The starting design is a 120-residue nanobody, modelled against the strands of the lipoyl-binding domain from the acetyltransferase component of Azotobacter vinelandii pyruvate dehydrogenase. Every structure and binding outcome here comes from computation, not experiment. Residues are numbered sequentially along each chain, not by an antibody scheme.

Target: SEIIRVPDIGGDGEVIELLVKTGDLIEVEQGLVVLESAKASMEVPSPKAGVVKSVSVKLGDKLKEGDAIIELE

Starting nanobody: QVQLVESGGGMVQPGGSLRLSCAASGFLFSYFDMSWVRRAPGKGPEWVSTIYGKSGDIDYADSVKGRFTISRDNAKNTLYLQMNSLKPEDTALYYCAKHSDIQGKKREYWGQGTQVTVSS

Co-folded model of the target and the binder:
Amino acid sequence: SEIIRVPDIGGDGEVIELLVKTGDLIEVEQGLVVLESAKASMEVPSPKAGVVKSVSVKLGDKLKEGDAIIELE
Amino acid sequence: QVQLVESGGGMVQPGGSLRLSCAASGFLFSYFDMSWVRRAPGKGPEWVSTIYGKSGDIDYADSVKGRFTISRDNAKNTLYLQMNSLKPEDTALYYCAKHSDIQGKKREYWGQGTQVTVSS
């Protein structure tokens, strides 16, 4: 399994939308979450394809670079 | 993942009232524009009303102004449409819609709809 983590987003970001759920088959570059920072909203893509084993974040969470988003099987 | 579930539809006589609800999940409700859209039999989609996420501004189609009121309860993640003075031409399948535009990528989500029938 593999943990997909928040990339460098230039500060903290709040989870405002969840784009995937446990069990989803996702592709490379598929959006995982939408984060709202002081500068902008941004969609965080997956660098890898796979099946989502779990989602590590909830709506409203404040995330920073390195925080886990999902686990892939 | 985004889910929208409409309810509150039914059959009413002309002049009657109904209140539609849309339960939303998968996103922070107050951040996003939400709309009601309807499809009458044999017609394409018709925009009814929008409540804007950030500004809180509200807009209505001319055909429903003064009769319909859009609102939302951010604590309950629920969008509402209060429909008064209903007319037969309001008969349609009513959908709740969530809109986003993130870095130029547009996404639009619709529920399955709730049927409103205005008939004698």

The site mixes exposed hydrophobic side chains with glutamates. From the binder's CDR1 loop, L28, Y31 and F32 gather around target I16, while the backbones of G26 and L28 hydrogen-bond to those of target L18 and I16. In CDR3, I102 rests on target V34, S41, M42 and E43. Salt bridges join binder K54 to target E36, K98 to target E17, and K105 and R107 to target E43.

Q: What does D101N/K106E, a pair of substitutions in CDR3, do?

A: It gives a predicted loss against the starting design. Neither position holds a steady contact with the target, before or after. Elsewhere, binder Y31 shifts its hydrogen bonding from target E14 to E36 and S41, and binder F32 leaves target E17. These indirect changes offer no clear cause.

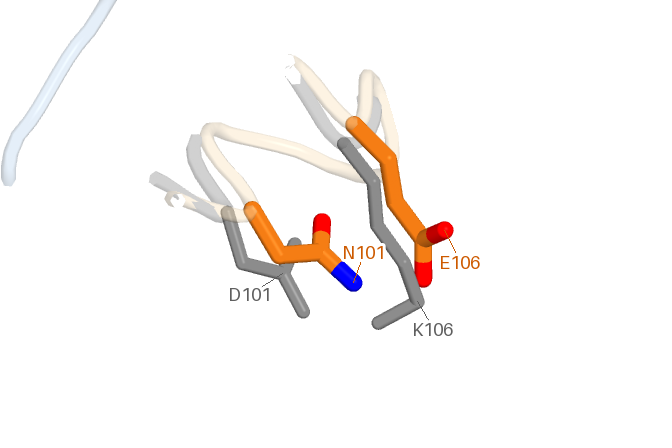
D101N/K106E, with old side chains in gray and new ones in orange; target residues, blue in other close-ups, are too distant to appear. The close-ups each come from a single predicted structure, whose polar contacts are dashed; the text goes by what most predictions agree on, which may be fewer bonds.

Q: What if D101N is paired with S30R in CDR1?

A: Predicted binding is about the same. The arginine reaches target E14 to form a salt bridge where serine had no lasting contact, but binder Q1, V2 and G26 lose contacts, which may offset it. The starting design stays.

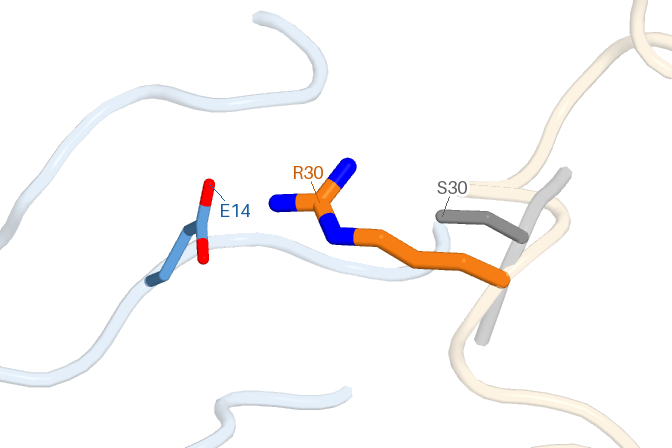
S30R beside target E14.

Q: How does the CDR3 mutant D101N/E108D fare?

A: There is no real predicted change, and it is set aside. One substitution removes a charge and the other shortens an acidic side chain, both at positions that do not engage the target.

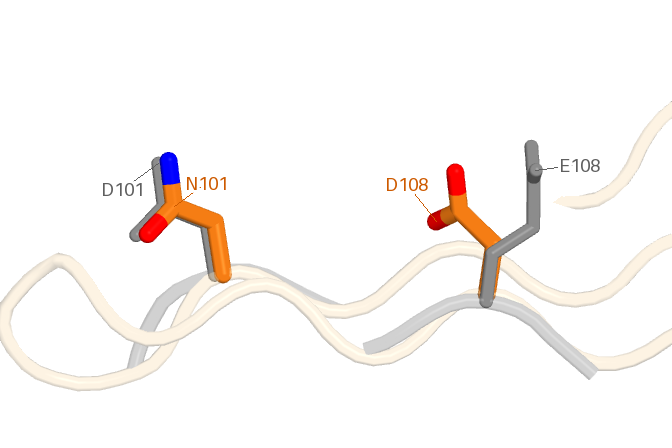
D101N/E108D, with no target residue near enough to draw.

Q: And S30R/K106E together?

A: This mutant comes out level with the starting design, which is retained. Binder R30 again pairs with target E14, and position 106 remains out of contact. Meanwhile binder V2 and F32 slip off target E17, so once more the new salt bridge comes with losses elsewhere.

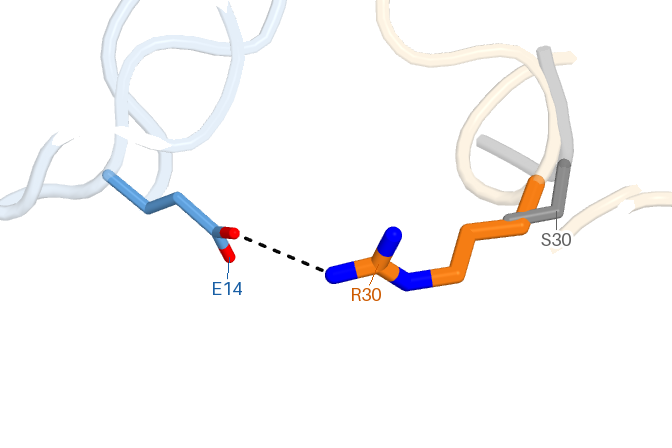
The S30R substitution and target E14.

Q: What happens with H99F/K105R in CDR3?

A: A predicted gain makes this the best design so far. Binder K105 had a salt bridge to target E43. Arginine, with its broad, hydrogen-bonding tip, keeps that bridge, lies against E43, and also engages the side chain and backbone of target E29. Position 99 has no steady target contact as either residue. It is tempting to credit the arginine, but this mutant alone cannot separate the two.

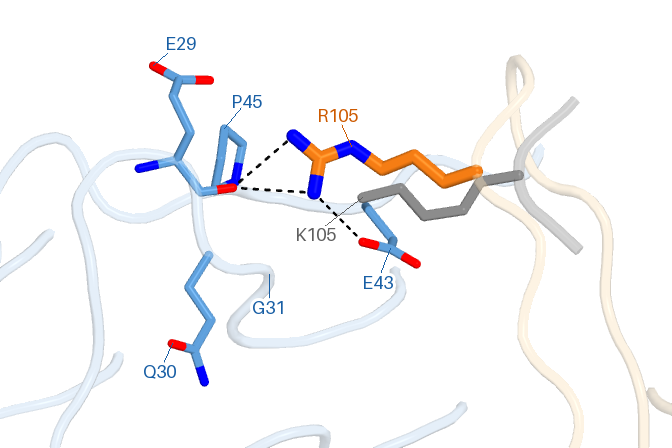
K105R among target E29, Q30, G31, E43 and P45.

Q: Building on that, what does S30R/R105K do?

A: It brings a slight predicted gain and is carried forward. The restored lysine gives up target E29 and simply rests against E43, while binder R30 adds its salt bridge to target E14. The best design so far is now the start plus S30R/H99F. Since S30R made no headway in earlier pairings, H99F may be helping, perhaps through the shape of CDR3.

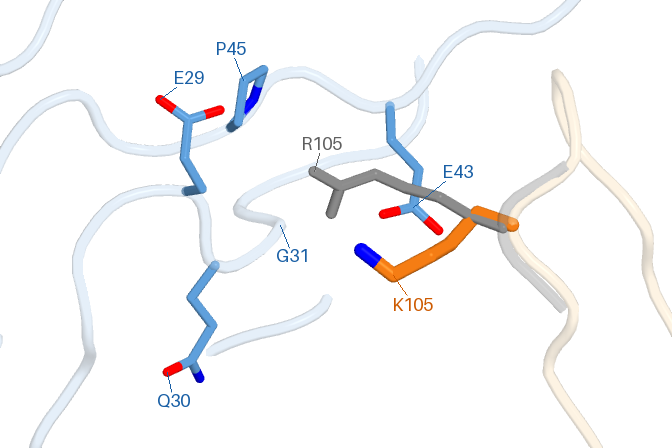
R105K with target E29, Q30, G31, E43 and P45.

Q: What about F29L/D101N, one substitution each in CDR1 and CDR3?

A: The result is a predicted gain, and both are kept. Neither position contacts the target steadily in either form. Around them, binder Q1 and G26 gain backbone hydrogen bonds to target L18, and binder Q103 bonds to the backbone of target E43, although some contacts go, including binder Y109's to target E17. The loops may be settling better against the strands, but which substitution is responsible is unclear.

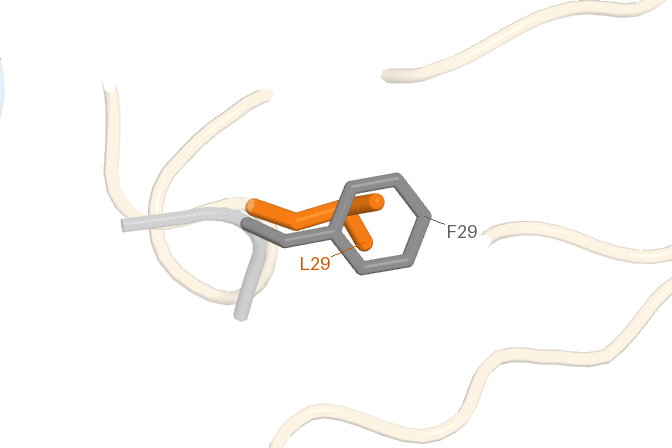
F29L, with no target residue within drawing distance.

Q: How does G26F/K105N compare?

A: The prediction hardly moves, so neither is adopted. Binder position 26 bonds to target L18 through its backbone, which phenylalanine can do as well as glycine. Asparagine at 105 loses the salt bridge to target E43 but still touches it, suggesting that this particular charge is dispensable.

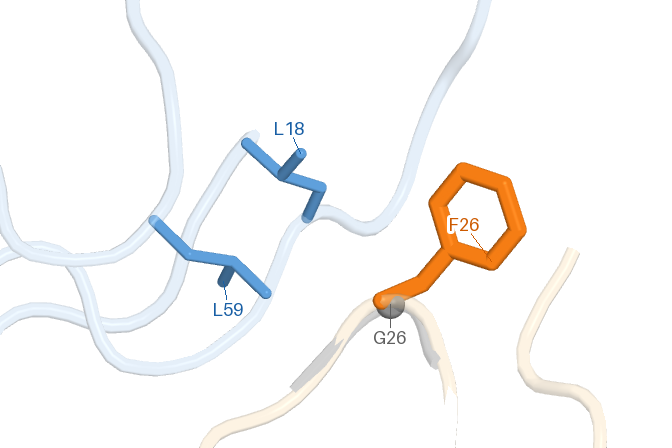
G26F near target L18 and L59.

Q: What comes of L28H/Y31R in CDR1?

A: A large predicted loss. On paper the chemistry looks attractive: binder H28 hydrogen-bonds to target E14, R31 forms salt bridges with target E14 and E36, and both still touch target I16. But the leucine's contact with target L59 is gone, as is the tyrosine's packing against E14. Charge pairing may be a poor replacement for that close fit, though the blame cannot be divided.

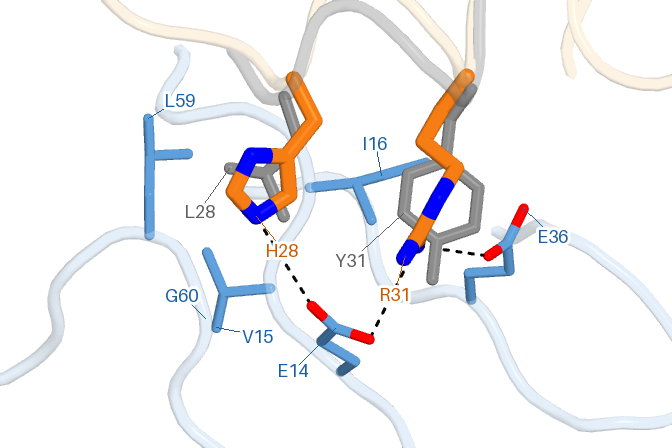
L28H/Y31R facing target E14, I16, E36, L59 and their neighbours.

Q: What is the effect of I102V/K105R in CDR3?

A: It is a predicted draw, leaving the best design so far in place. Valine covers the same target V34, S41 and M42 as isoleucine and also touches E43, so a smaller branched hydrophobic residue seems sufficient. Binder R105 keeps the salt bridge to target E43, this time without engaging E29.

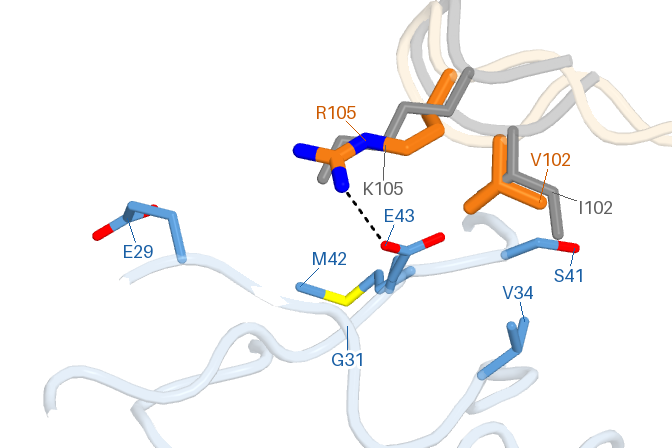
I102V/K105R with target E29, G31, V34, S41, M42 and E43.

Q: Where does L28K/K105N land?

A: It shows a predicted loss. Binder K28 keeps its hold on target I16 and trades contact with L59 for a salt bridge to E14, while binder N105 gives up the bridge to target E43. K105N was tolerated alongside G26F, so suspicion falls on L28K, which puts a charge beside hydrophobic side chains.

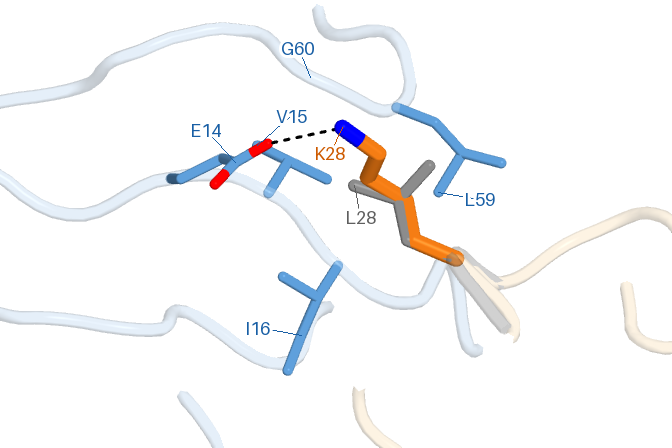
L28K beside target E14, V15, I16, L59 and G60.

Q: And if K105N is combined with F32H in CDR1?

A: That too is a predicted loss. Binder F32 lay against target I16 and E17; histidine stays on I16 but swaps the E17 packing for a hydrogen bond. Binder N105 behaves as before. The likelier reading is that this spot prefers the larger, nonpolar ring.

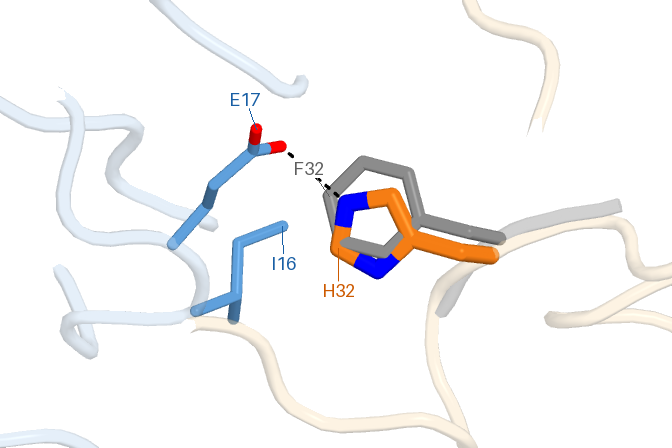
F32H with target I16 and E17.

Q: What does Y31E/K54N, spanning CDR1 and CDR2, do?

A: The predicted loss is large. Binder E31 still touches target I16, but it loses the tyrosine's hydrogen bond and places a negative charge next to target E14 and E36. Position 54 by now only grazes the target, as lysine or asparagine. Repulsion at 31 is the probable cause, perhaps worsened by removing a nearby positive charge.

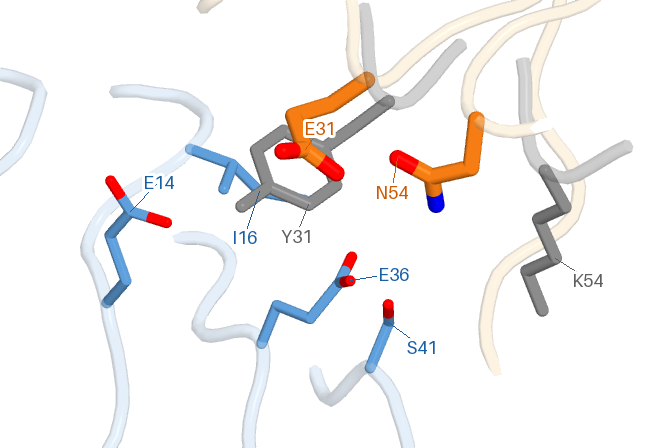
Y31E/K54N with target E14, I16, E36 and S41.

Q: How about G26F/Y31V, both in CDR1?

A: This mutant registers a predicted loss. Binder V31 keeps target I16 but no longer reaches E14 or E36. Binder F26 retains its backbone bond to target L18 and leans on that residue too. Because G26F was tolerated earlier, the missing tyrosine is the likelier cause, in line with the other replacements at 31.

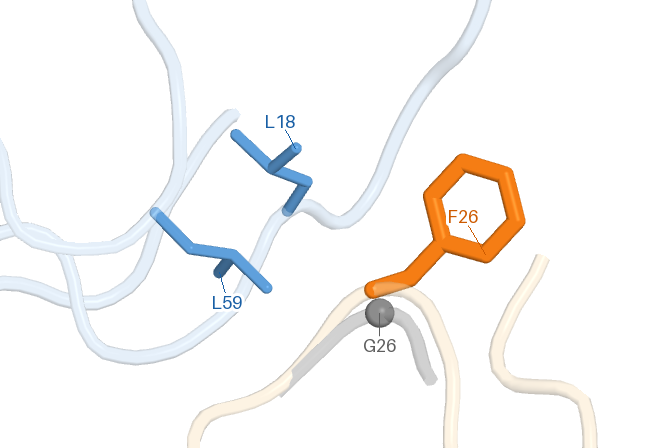
G26F alongside target L18 and L59.

Q: What does the CDR1 pair G26L/L28N change?

A: Predicted binding holds about steady, and the pair is not kept. The backbone bonds to target L18 and I16 survive, and binder N28 still touches I16, though not target L59. Losing L59 is therefore unlikely, alone, to explain the earlier results at 28; a compact, neutral residue appears acceptable there.

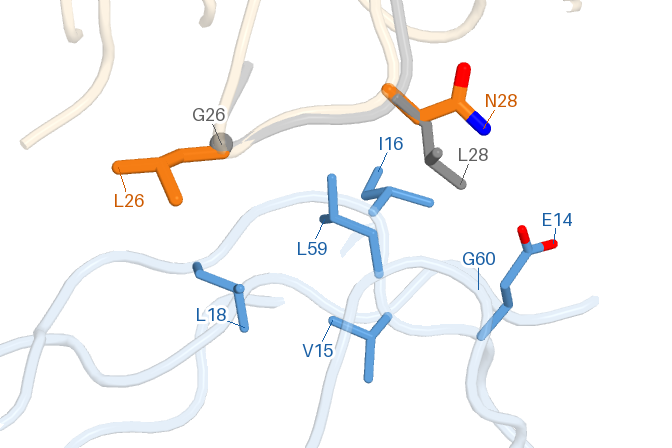
G26L/L28N with target E14, I16, L18, L59 and nearby residues.

Q: What happens with R30S/K106S, which restores the original serine in CDR1 and adds one in CDR3?

A: The predicted effect is negligible, and the best design so far stands. Binder position 30 loses its salt bridge to target E14, while 106 has no steady contact either way. That bridge seems to contribute little.

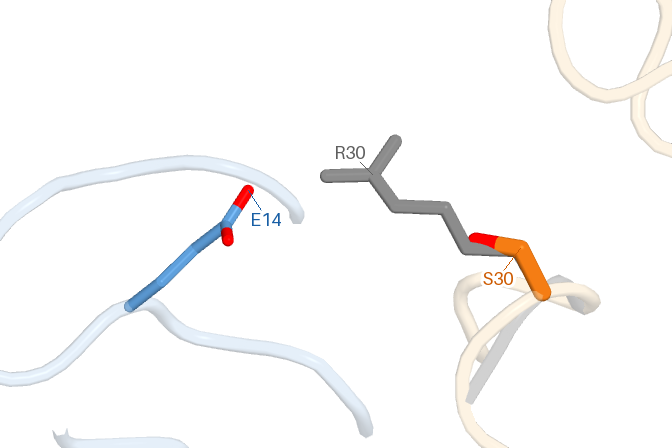
R30S next to target E14.

The best design overall carries F29L/S30R/H99F/D101N. It shows a large predicted gain over the start, and its interface is modelled with confidence.

Final nanobody: QVQLVESGGGMVQPGGSLRLSCAASGFLLRYFDMSWVRRAPGKGPEWVSTIYGKSGDIDYADSVKGRFTISRDNAKNTLYLQMNSLKPEDTALYYCAKFSNIQGKKREYWGQGTQVTVSS

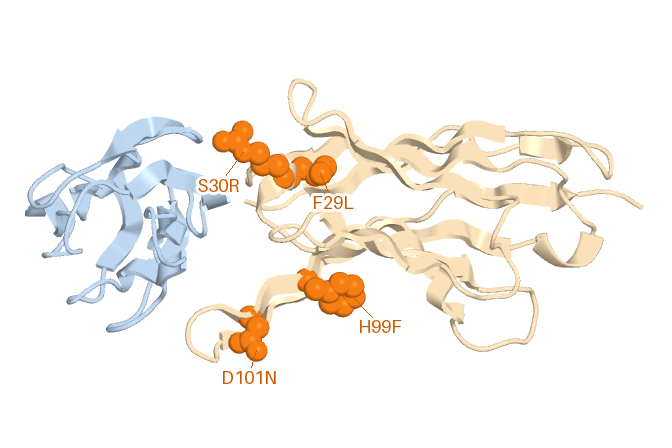
The final complex, with the target in pale blue, the binder in pale orange and the side chains that differ from the start as orange spheres.

For this target, the predictions favor a binder whose CDR1 backbone, at 26 and 28, hydrogen-bonds to target L18 and I16 while its side chains enclose I16. That means tyrosine at binder 31, which also reaches target E14 and E36, phenylalanine at 32, and a neutral residue such as leucine or asparagine at 28. In CDR3, the favored designs place isoleucine or valine at 102 over target V34 and M42, and Q103 against the backbone of target E43. They also keep binder K98 and R107 paired with target E17 and E43, though neither was varied. Binder 26 and 105 accept quite different side chains.

The predictions also favor binder L29, F99 and N101 in combination, although these make no steady target contact and may act through loop shape. They disfavor an acid at binder 31 and, more broadly, giving up the aromatic rings at 31 and 32. Even on this glutamate-rich surface, extra positive charge brings little predicted benefit at binder 30 and accompanies predicted losses at 28 and 31, where it replaces residues that already fit around target I16.